Interviewer: The target is thioredoxin: MALEITDNTFKELVLDSDKPVLVDFWAVWCGPCRMVGPIVEELANDFEGKAVVGKVDVDNNQQVSVDYGIRNIPTLLIFKNGEVVDKVVGVAPKEVLAEKLSAHL

The starting binder is a nanobody, numbered sequentially along its chain: QVQLVESGGGLVQAGGSLRLSCAASGASSSFKRMTWFRQAPGKEREFVAAVITSDGSTTYLPSVKGRFTISRDNAKNTVYLQMSSLKPEDTAVYYCGGWQLSTGGGLYYSYYWGQGTQVTVSS

Computed backbone of the complex, before any changes:
């Protein structure tokens, strides 16, 4: 349900979106990232039609990670109108992430 | 305190070779993905090569593939970049970076970058 976002699709899926976008920056070897993954999938379902929810694998998409200064994973960025409007670093409860995403609808 | 220190840069003539080193200190655990990148004056930072510590797999910028080799000595917590057939276009500051689990709660990995080492390739 959450979109796979890459260096090549980031502009189209995130920056050019007419909806808020939640982006989960993660890696397969990252235990804390895997704790957040299911939460991100639930948010993708809950916000269908209202917001875009996707994830970026930092191992395979280093350009986007560098462009947005991703120094910690998991990091979740919320974009609106092509700009970062919110940031969460580390594991966070679904309710916190849902509230932050809702604030930008 | 975690630090990454690059060394081995210098001035070399085109066609020559250099070996860069990236030594990690202050780390309590191994870094996960180790990456070399470079930045020439007036240009954006550019990926050069990476090695994944778990399986040793490597990736390279197409323009350096076959000329550069990334390797790691796990016992020394050190990463190397062997550069050969150097070209003036390879002139840049070379940085290494890697991911390490945060000790302050264990809820995320942090990326560390060194201060860089200058490589200058003259024609």
């Amino acid at each position: 349900m959450a979109l796979e976002i890459t260096d090549n699709t980031f502009k189209e899926l995130v920056l050019d979106s007419d909806k808020p976008v939640l982006v989960d920056f993660w890696a397969v070897w990252c235990g804390p990232c895997r704790m957040v993954g299911p939460i991100v999938e639930e948010l993708a379902n809950d916000f269908e039609g209202k917001a875009v929810v996707g994830k970026v694998d930092v191992d395979n998409n280093q350009q986007v990670s560098v462009d947005y200064g991703i120094r910690n994973i998991p990091t979740l960025l919320i974009f609106k109108n092509g700009e970062v409007v919110d940031k969460v670093v580390g594991v966070a409860p679904k309710e916190v992430l849902a509230e932050k995403l809702s604030a930008h609808l | 305190q975690v630090q990454l220190v690059e060394s081995g840069g210098g001035l070399v003539q085109a066609g020559g070779s250099l070996r860069l080193s990236c030594a990690a200190s202050g780390a309590s655990s191994s870094f996960k993905r180790m990456t070399w990148f470079r930045q020439a004056p007036g240009k954006e930072r550019e990926f050069v090569a990476a090695v994944i510590t778990s399986d040793g797999s490597t990736t390279y910028l197409p323009s350096v593939k076959g000329r550069f080799t990334i390797s790691r000595d796990n016992a020394k917590n050190t990463v190397y970049l062997q550069m050969s057939s150097l070209k003036p276009e390879d002139t840049a500051v070379y940085y290494c970076g890697g991911w390490q689990l945060s000790t302050g709660g264990g809820l995320y990995y942090s990326y560390y970058w060194g201060q860089g080492t200058q490589v200058t390739v003259s024609s």

Where does it sit?

Designer: On the target's W29, C30 and P32, the loop from I70 to I73, and V89 to V91, reaching across to D59 and the helix carrying Q62. The binder's CDR3 makes most of the contacts, helped by CDR1 and the framework. Every structure and outcome here is a computer prediction, with nothing measured.

Interviewer: The first mutant combines A50→I, Y109→N and Y111→V. In CDR2, A50 grazes the target's Q62. In CDR3, Y109 lies against W29, C30 and P32 and Y111 against R71, with backbone hydrogen bonds to I73 and R71 respectively. Do these substitutions cost us any binding?

Designer: Yes, predicted binding drops, and no reliable pose emerges. Losing two aromatic rings may remove useful packing, but I can't single out one substitution.

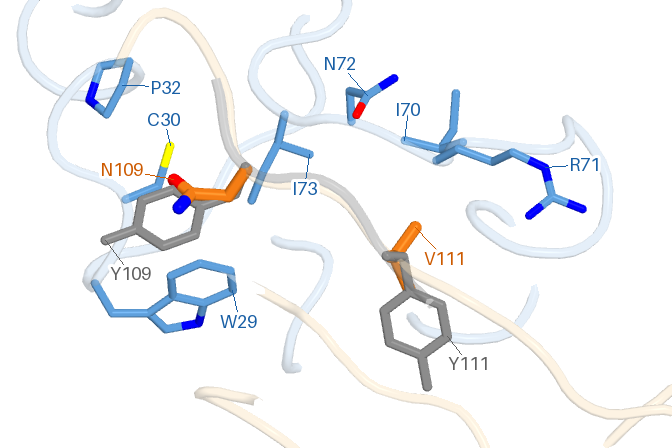
Y109→N and Y111→V near the target's W29, P32 and R71, with old side chains gray, new ones orange and target residues blue. Dashes in these pictures mark polar contacts in a single prediction; the text counts only contacts that most of the models share.

Interviewer: G106 in CDR3 just brushes the target's P32. Hypothetically, would G106→T make binding worse or better?

Designer: Neither, by the prediction. Threonine rests on the target's G90, while the binder's I52 picks up W29 and L107 picks up P32. Those contacts apparently bring no net benefit, so we keep the starting design.

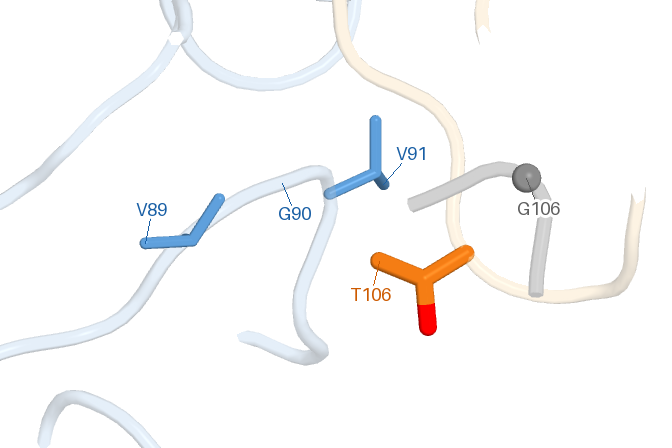
G106→T by the target's V89, G90 and V91, with the old binder laid onto the new pose.

Interviewer: Its neighbor L107 sits against the target's V91. Could L107→I cost the binder some grip?

Designer: No, the modelled grip stays about the same. Isoleucine also meets V91, so either hydrophobic shape seems to fit. Leucine stays.

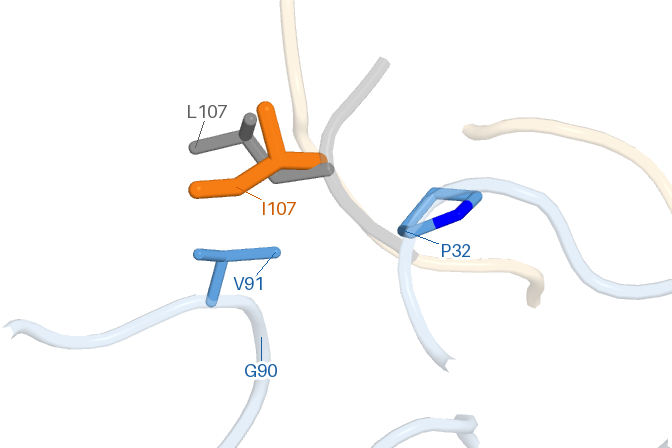
L107→I beside the target's P32, G90 and V91.

Interviewer: I52 in CDR2 has no consistent contact with the target. If I'm considering ordering I52→M, does it bind better or worse?

Designer: Far better in the prediction, making it the best design so far. Methionine reaches the target's W29, probably because its longer, flexible side chain can settle against the indole ring. The binder's E44 also gains contact with Q63 and L107 with P32, while R33 loses its packing on D59 and W99 its contact with R71.

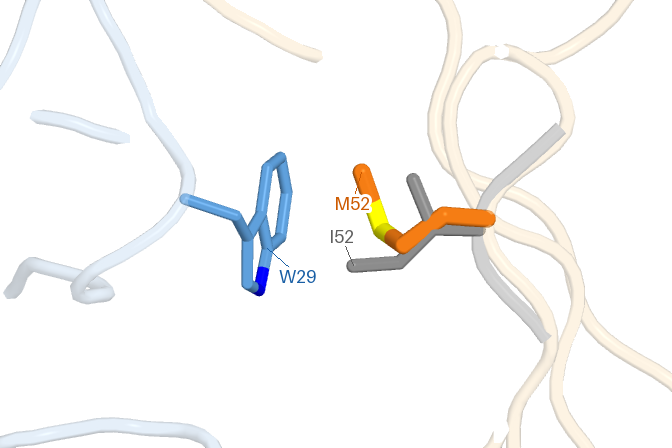
I52→M and the target's W29, with the old binder laid onto the new pose.

Interviewer: R33 in CDR1 now leans on the target's W29 and forms a salt bridge with D59. What's the verdict on R33→L?

Designer: Unfavorable, with much weaker predicted binding. Leucine only skims W29, V58, D59 and Q62. The binder's M52 shifts from W29 to D59, and L107 loses a backbone hydrogen bond to V91. Without the charge pair, the interface seems to slip.

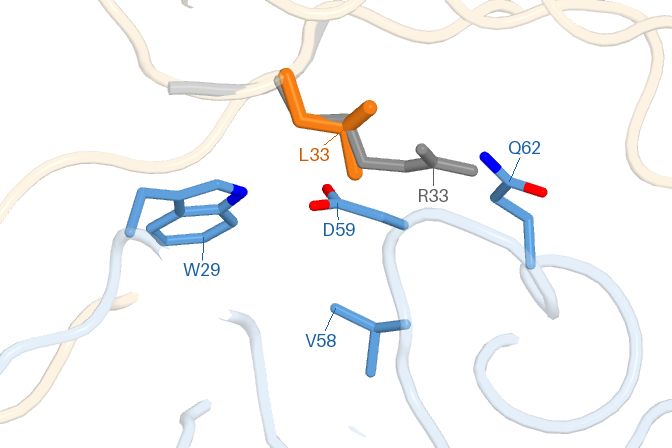
R33→L near the target's W29, V58, D59 and Q62, with the old binder laid onto the new pose.

Interviewer: Take that same arginine, against W29 and paired with D59. Say whether R33→H hurts or helps.

Designer: It hurts predicted binding badly. Histidine hydrogen-bonds to the target's D59 and Q62, but the binder's M52 leaves W29, and E44 comes close to the similarly charged D67. A short, mostly neutral side chain appears to be a poor stand-in for a long, positive one.

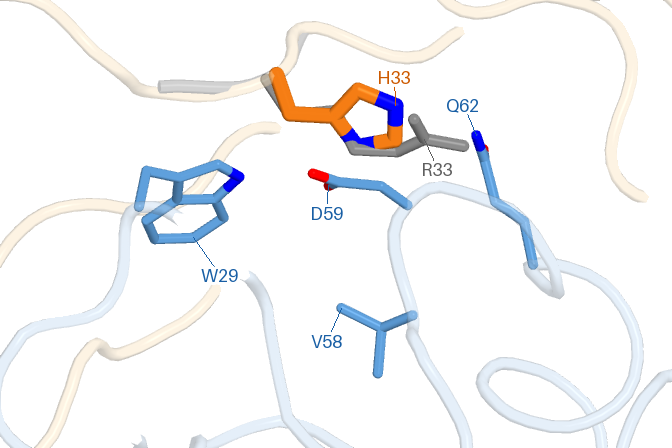
R33→H near the target's W29, D59 and Q62, with the old binder laid onto the new pose.

Interviewer: Next come R33→Y, L101→Y and L107→T together. R33 holds the target's W29 and D59, and L101 in CDR3 grazes P32. L107 touches P32, M35 and V91, bonding to V91 backbone to backbone. Does this mutant cost us binding?

Designer: Yes, a great deal is predicted to go, and there's no trustworthy pose. Removing the charge at 33 could be enough, though the other substitutions may contribute.

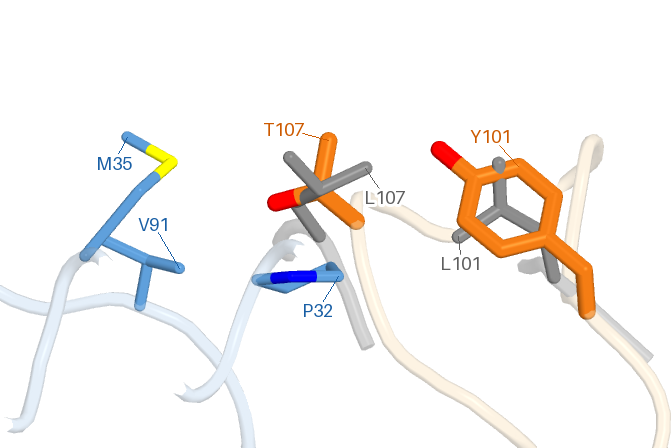
L107→T and L101→Y near the target's P32, M35 and V91.

Interviewer: W99 in CDR3 spans the target's W29, V58, N72 and I73. Would W99→H make binding worse or better?

Designer: Neither, as computed. Histidine keeps only W29, so the tryptophan's wider reach may add less than it seems to. The substitution isn't carried forward.

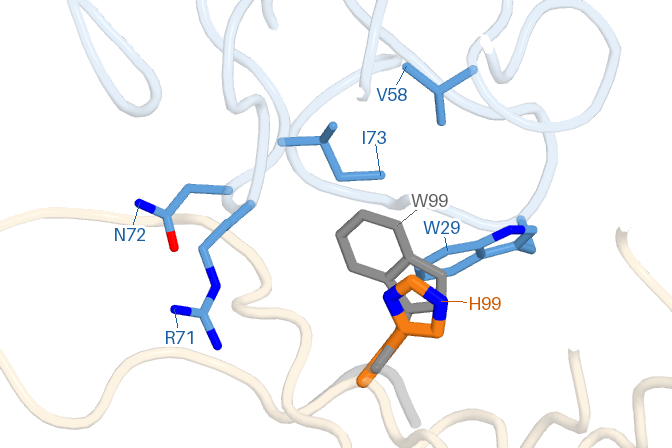
W99→H among the target's W29, V58, R71, N72 and I73.

Interviewer: Back to R33, with its W29 contact and D59 salt bridge. Could R33→K loosen the grip?

Designer: No, the predicted grip tightens, and this becomes the best design so far. Lysine keeps both interactions, while the binder's W99 trades V58 for R71. That supports a need for positive charge here, though the contacts don't clearly explain why lysine beats arginine.

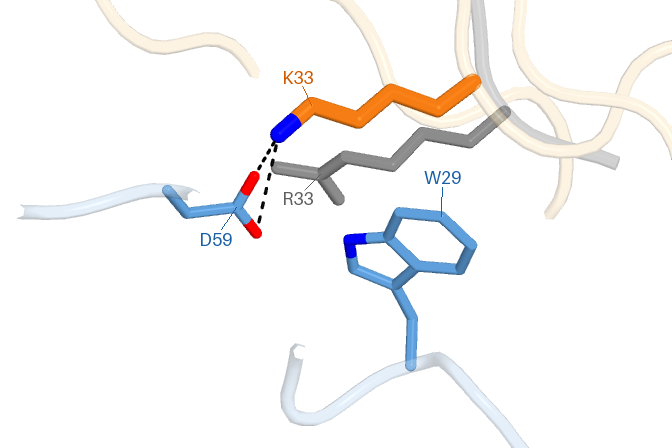
R33→K beside the target's W29 and D59.

Interviewer: Now S30→G, G106→T and Y108→H. Neither S30 in CDR1 nor G106 steadily touches the target, while Y108 in CDR3 lies on N72, V89 and G90. If I order this mutant, should I expect better or worse binding?

Designer: Better. Predicted binding improves, and all three enter the best design so far. T106 rests on the target's G90 and hydrogen-bonds to the V89 backbone, H108 keeps the tyrosine's partners, and G30 has no lasting contact. The new bond may help, but G106→T alone was neutral in the starting design, so the credit belongs to the group.

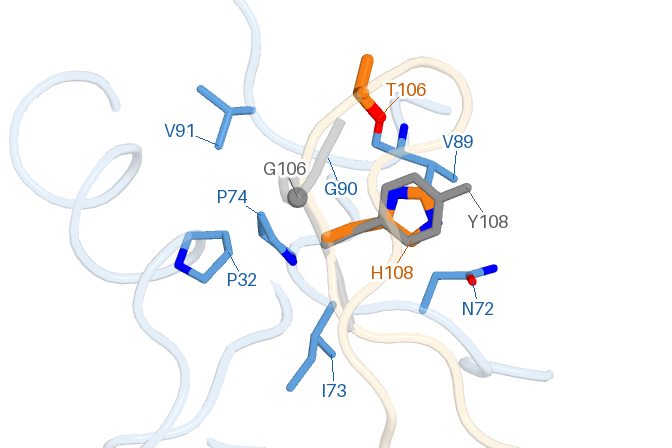
Y108→H and G106→T near the target's N72, V89, G90 and V91.

Interviewer: T106 now holds the target's V89 and G90, Y109 covers W29, C30 and P32 and bonds to I73, and S110 hydrogen-bonds to N72. What's the verdict on T106→S, Y109→R and S110→R?

Designer: Strongly unfavorable for predicted binding, with no dependable pose. Two bulky, positive side chains may suit this largely nonpolar patch poorly, especially with the target's R71 nearby, but the effects can't be separated.

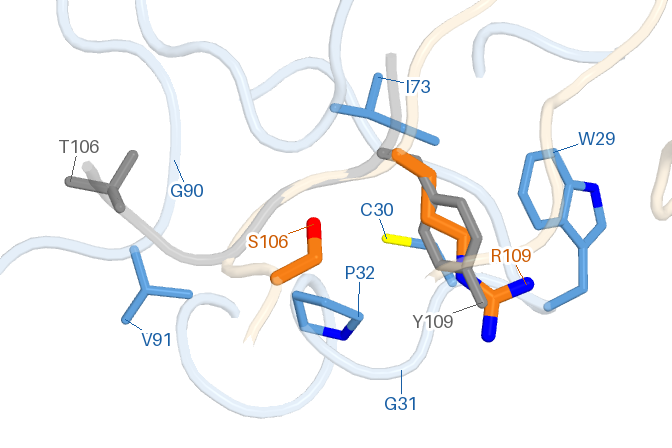
Y109→R and T106→S near the target's W29, P32, G90 and V91.

Interviewer: Consider Y109 alone, on the target's W29, C30 and P32, its backbone bonded to I73. Does Y109→H hurt or help?

Designer: It hurts, according to the model. Histidine keeps W29, P32 and the backbone bond but loses C30. The smaller, more polar ring probably covers this patch less well.

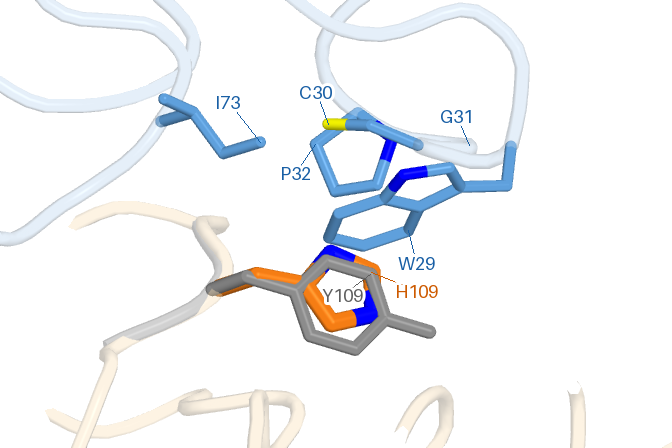
Y109→H against the target's W29, C30, P32 and I73.

Interviewer: With tyrosine back on that W29, C30 and P32 patch, does Y109→R cost us anything?

Designer: Yes, predicted binding falls sharply, and the model finds no convincing pose. A flexible, charged side chain presumably can't replace the ring. This substitution alone could account for the loss in the mutant that also had T106→S and S110→R.

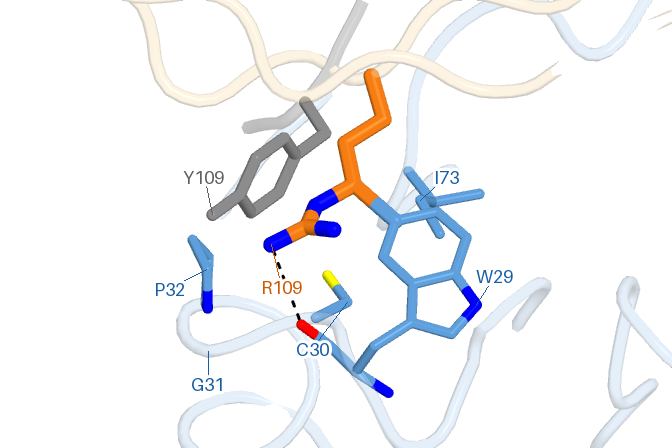
Y109→R near the target's W29, C30, P32 and I73.

Interviewer: K33 lies along the target's W29 and pairs with D59. Hypothetically, would K33→Q be worse or better?

Designer: Far worse in the prediction, leaving the pose uncertain. Glutamine is fairly long and can hydrogen-bond, but it's uncharged, which again points to the salt bridge.

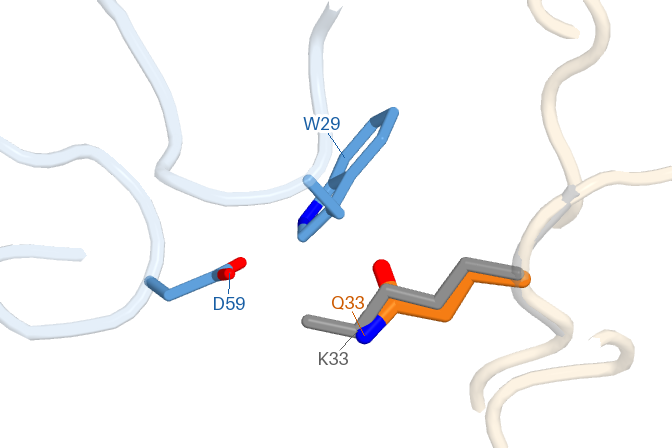
K33→Q by the target's W29 and D59, with the mutant laid onto the earlier design's pose.

Interviewer: Could Y109→Q cost some grip, where tyrosine meets the target's W29, C30, P32 and I73?

Designer: Yes, the modelled grip loosens greatly. Glutamine keeps W29, C30 and the I73 bond, and adds a hydrogen bond to the G31 backbone, but loses P32. Elsewhere, the binder's H108 gains a hydrogen bond to N72 and E44 loses one to Q63. New polar bonds apparently don't make up for an aromatic face against proline.

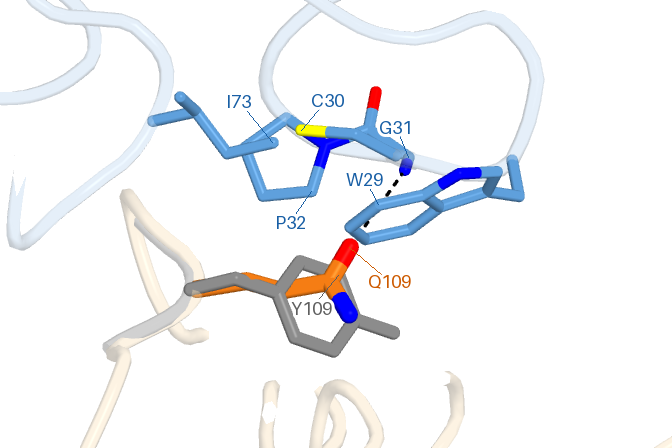
Y109→Q among the target's W29, C30, G31, P32 and I73.

Interviewer: Suppose I order T106→S, Y109→H and Y111→Q. T106 engages the target's V89 and G90, Y109 the patch around P32, and Y111 meets R71 through packing and a backbone bond. Better or worse?

Designer: Predicted binding is much worse, without a credible pose. Y109→H alone costs less, which suggests that one or both of the other substitutions add to the damage.

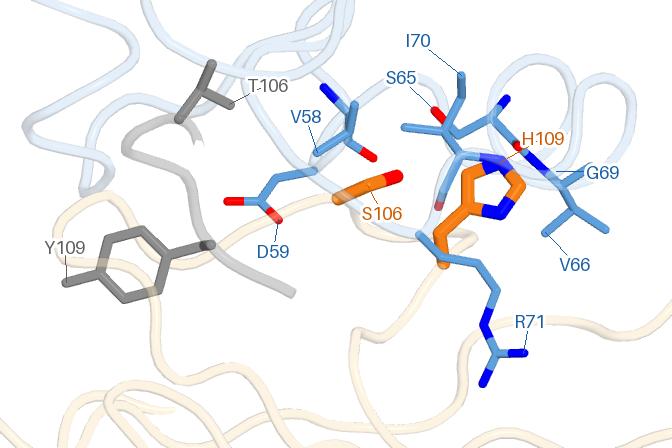
Y109→H and T106→S with target residues including V66, I70 and R71, the mutant laid onto the earlier design's pose.

Interviewer: L101 now rests against the target's P32. What's the verdict on L101→Q?

Designer: Neutral, with computed binding about unchanged. Glutamine makes no steady contact, so leucine's touch on P32 seems dispensable. We keep L101.

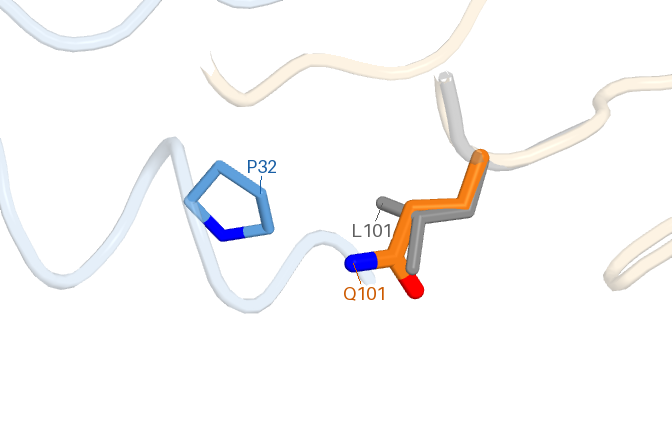
L101→Q near the target's P32.

Interviewer: Which design comes out best overall?

Designer: The one carrying S30→G, R33→K, I52→M, G106→T and Y108→H. It has a confidently modelled interface and is predicted to bind far better than the start. Its sequence is: QVQLVESGGGLVQAGGSLRLSCAASGASSGFKKMTWFRQAPGKEREFVAAVMTSDGSTTYLPSVKGRFTISRDNAKNTVYLQMSSLKPEDTAVYYCGGWQLSTGGTLHYSYYWGQGTQVTVSS

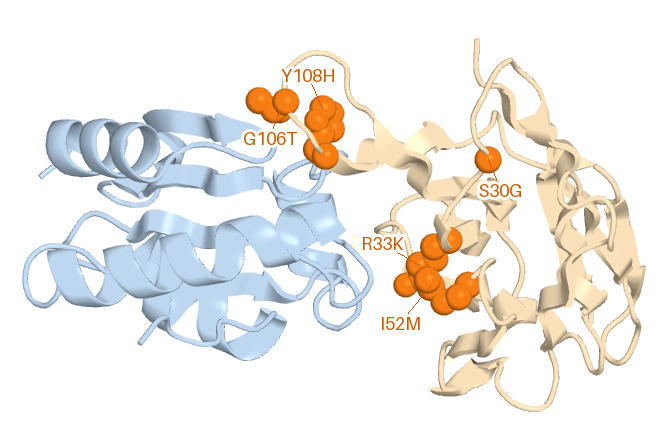
The final complex, with the target pale blue, the binder pale orange and side chains that differ from the start as orange spheres.

Interviewer: So what does this target want from a binder?

Designer: The predictions favor surrounding the target's W29, with methionine at binder position 52 and lysine at 33, whose positive charge also pairs with D59. They favor tyrosine at 109, covering W29, C30 and P32. CDR3 also makes backbone bonds from 107 to V91, 109 to I73 and 111 to R71. T106 and H108 suit the surface around V89 and G90, though their benefit appears only jointly with G30.

There's room for histidine at 99, glutamine at 101 or isoleucine at 107, each tolerated singly. The predictions argue against an uncharged residue at 33, and against a smaller polar or a charged replacement for Y109, even when it offers a new hydrogen bond.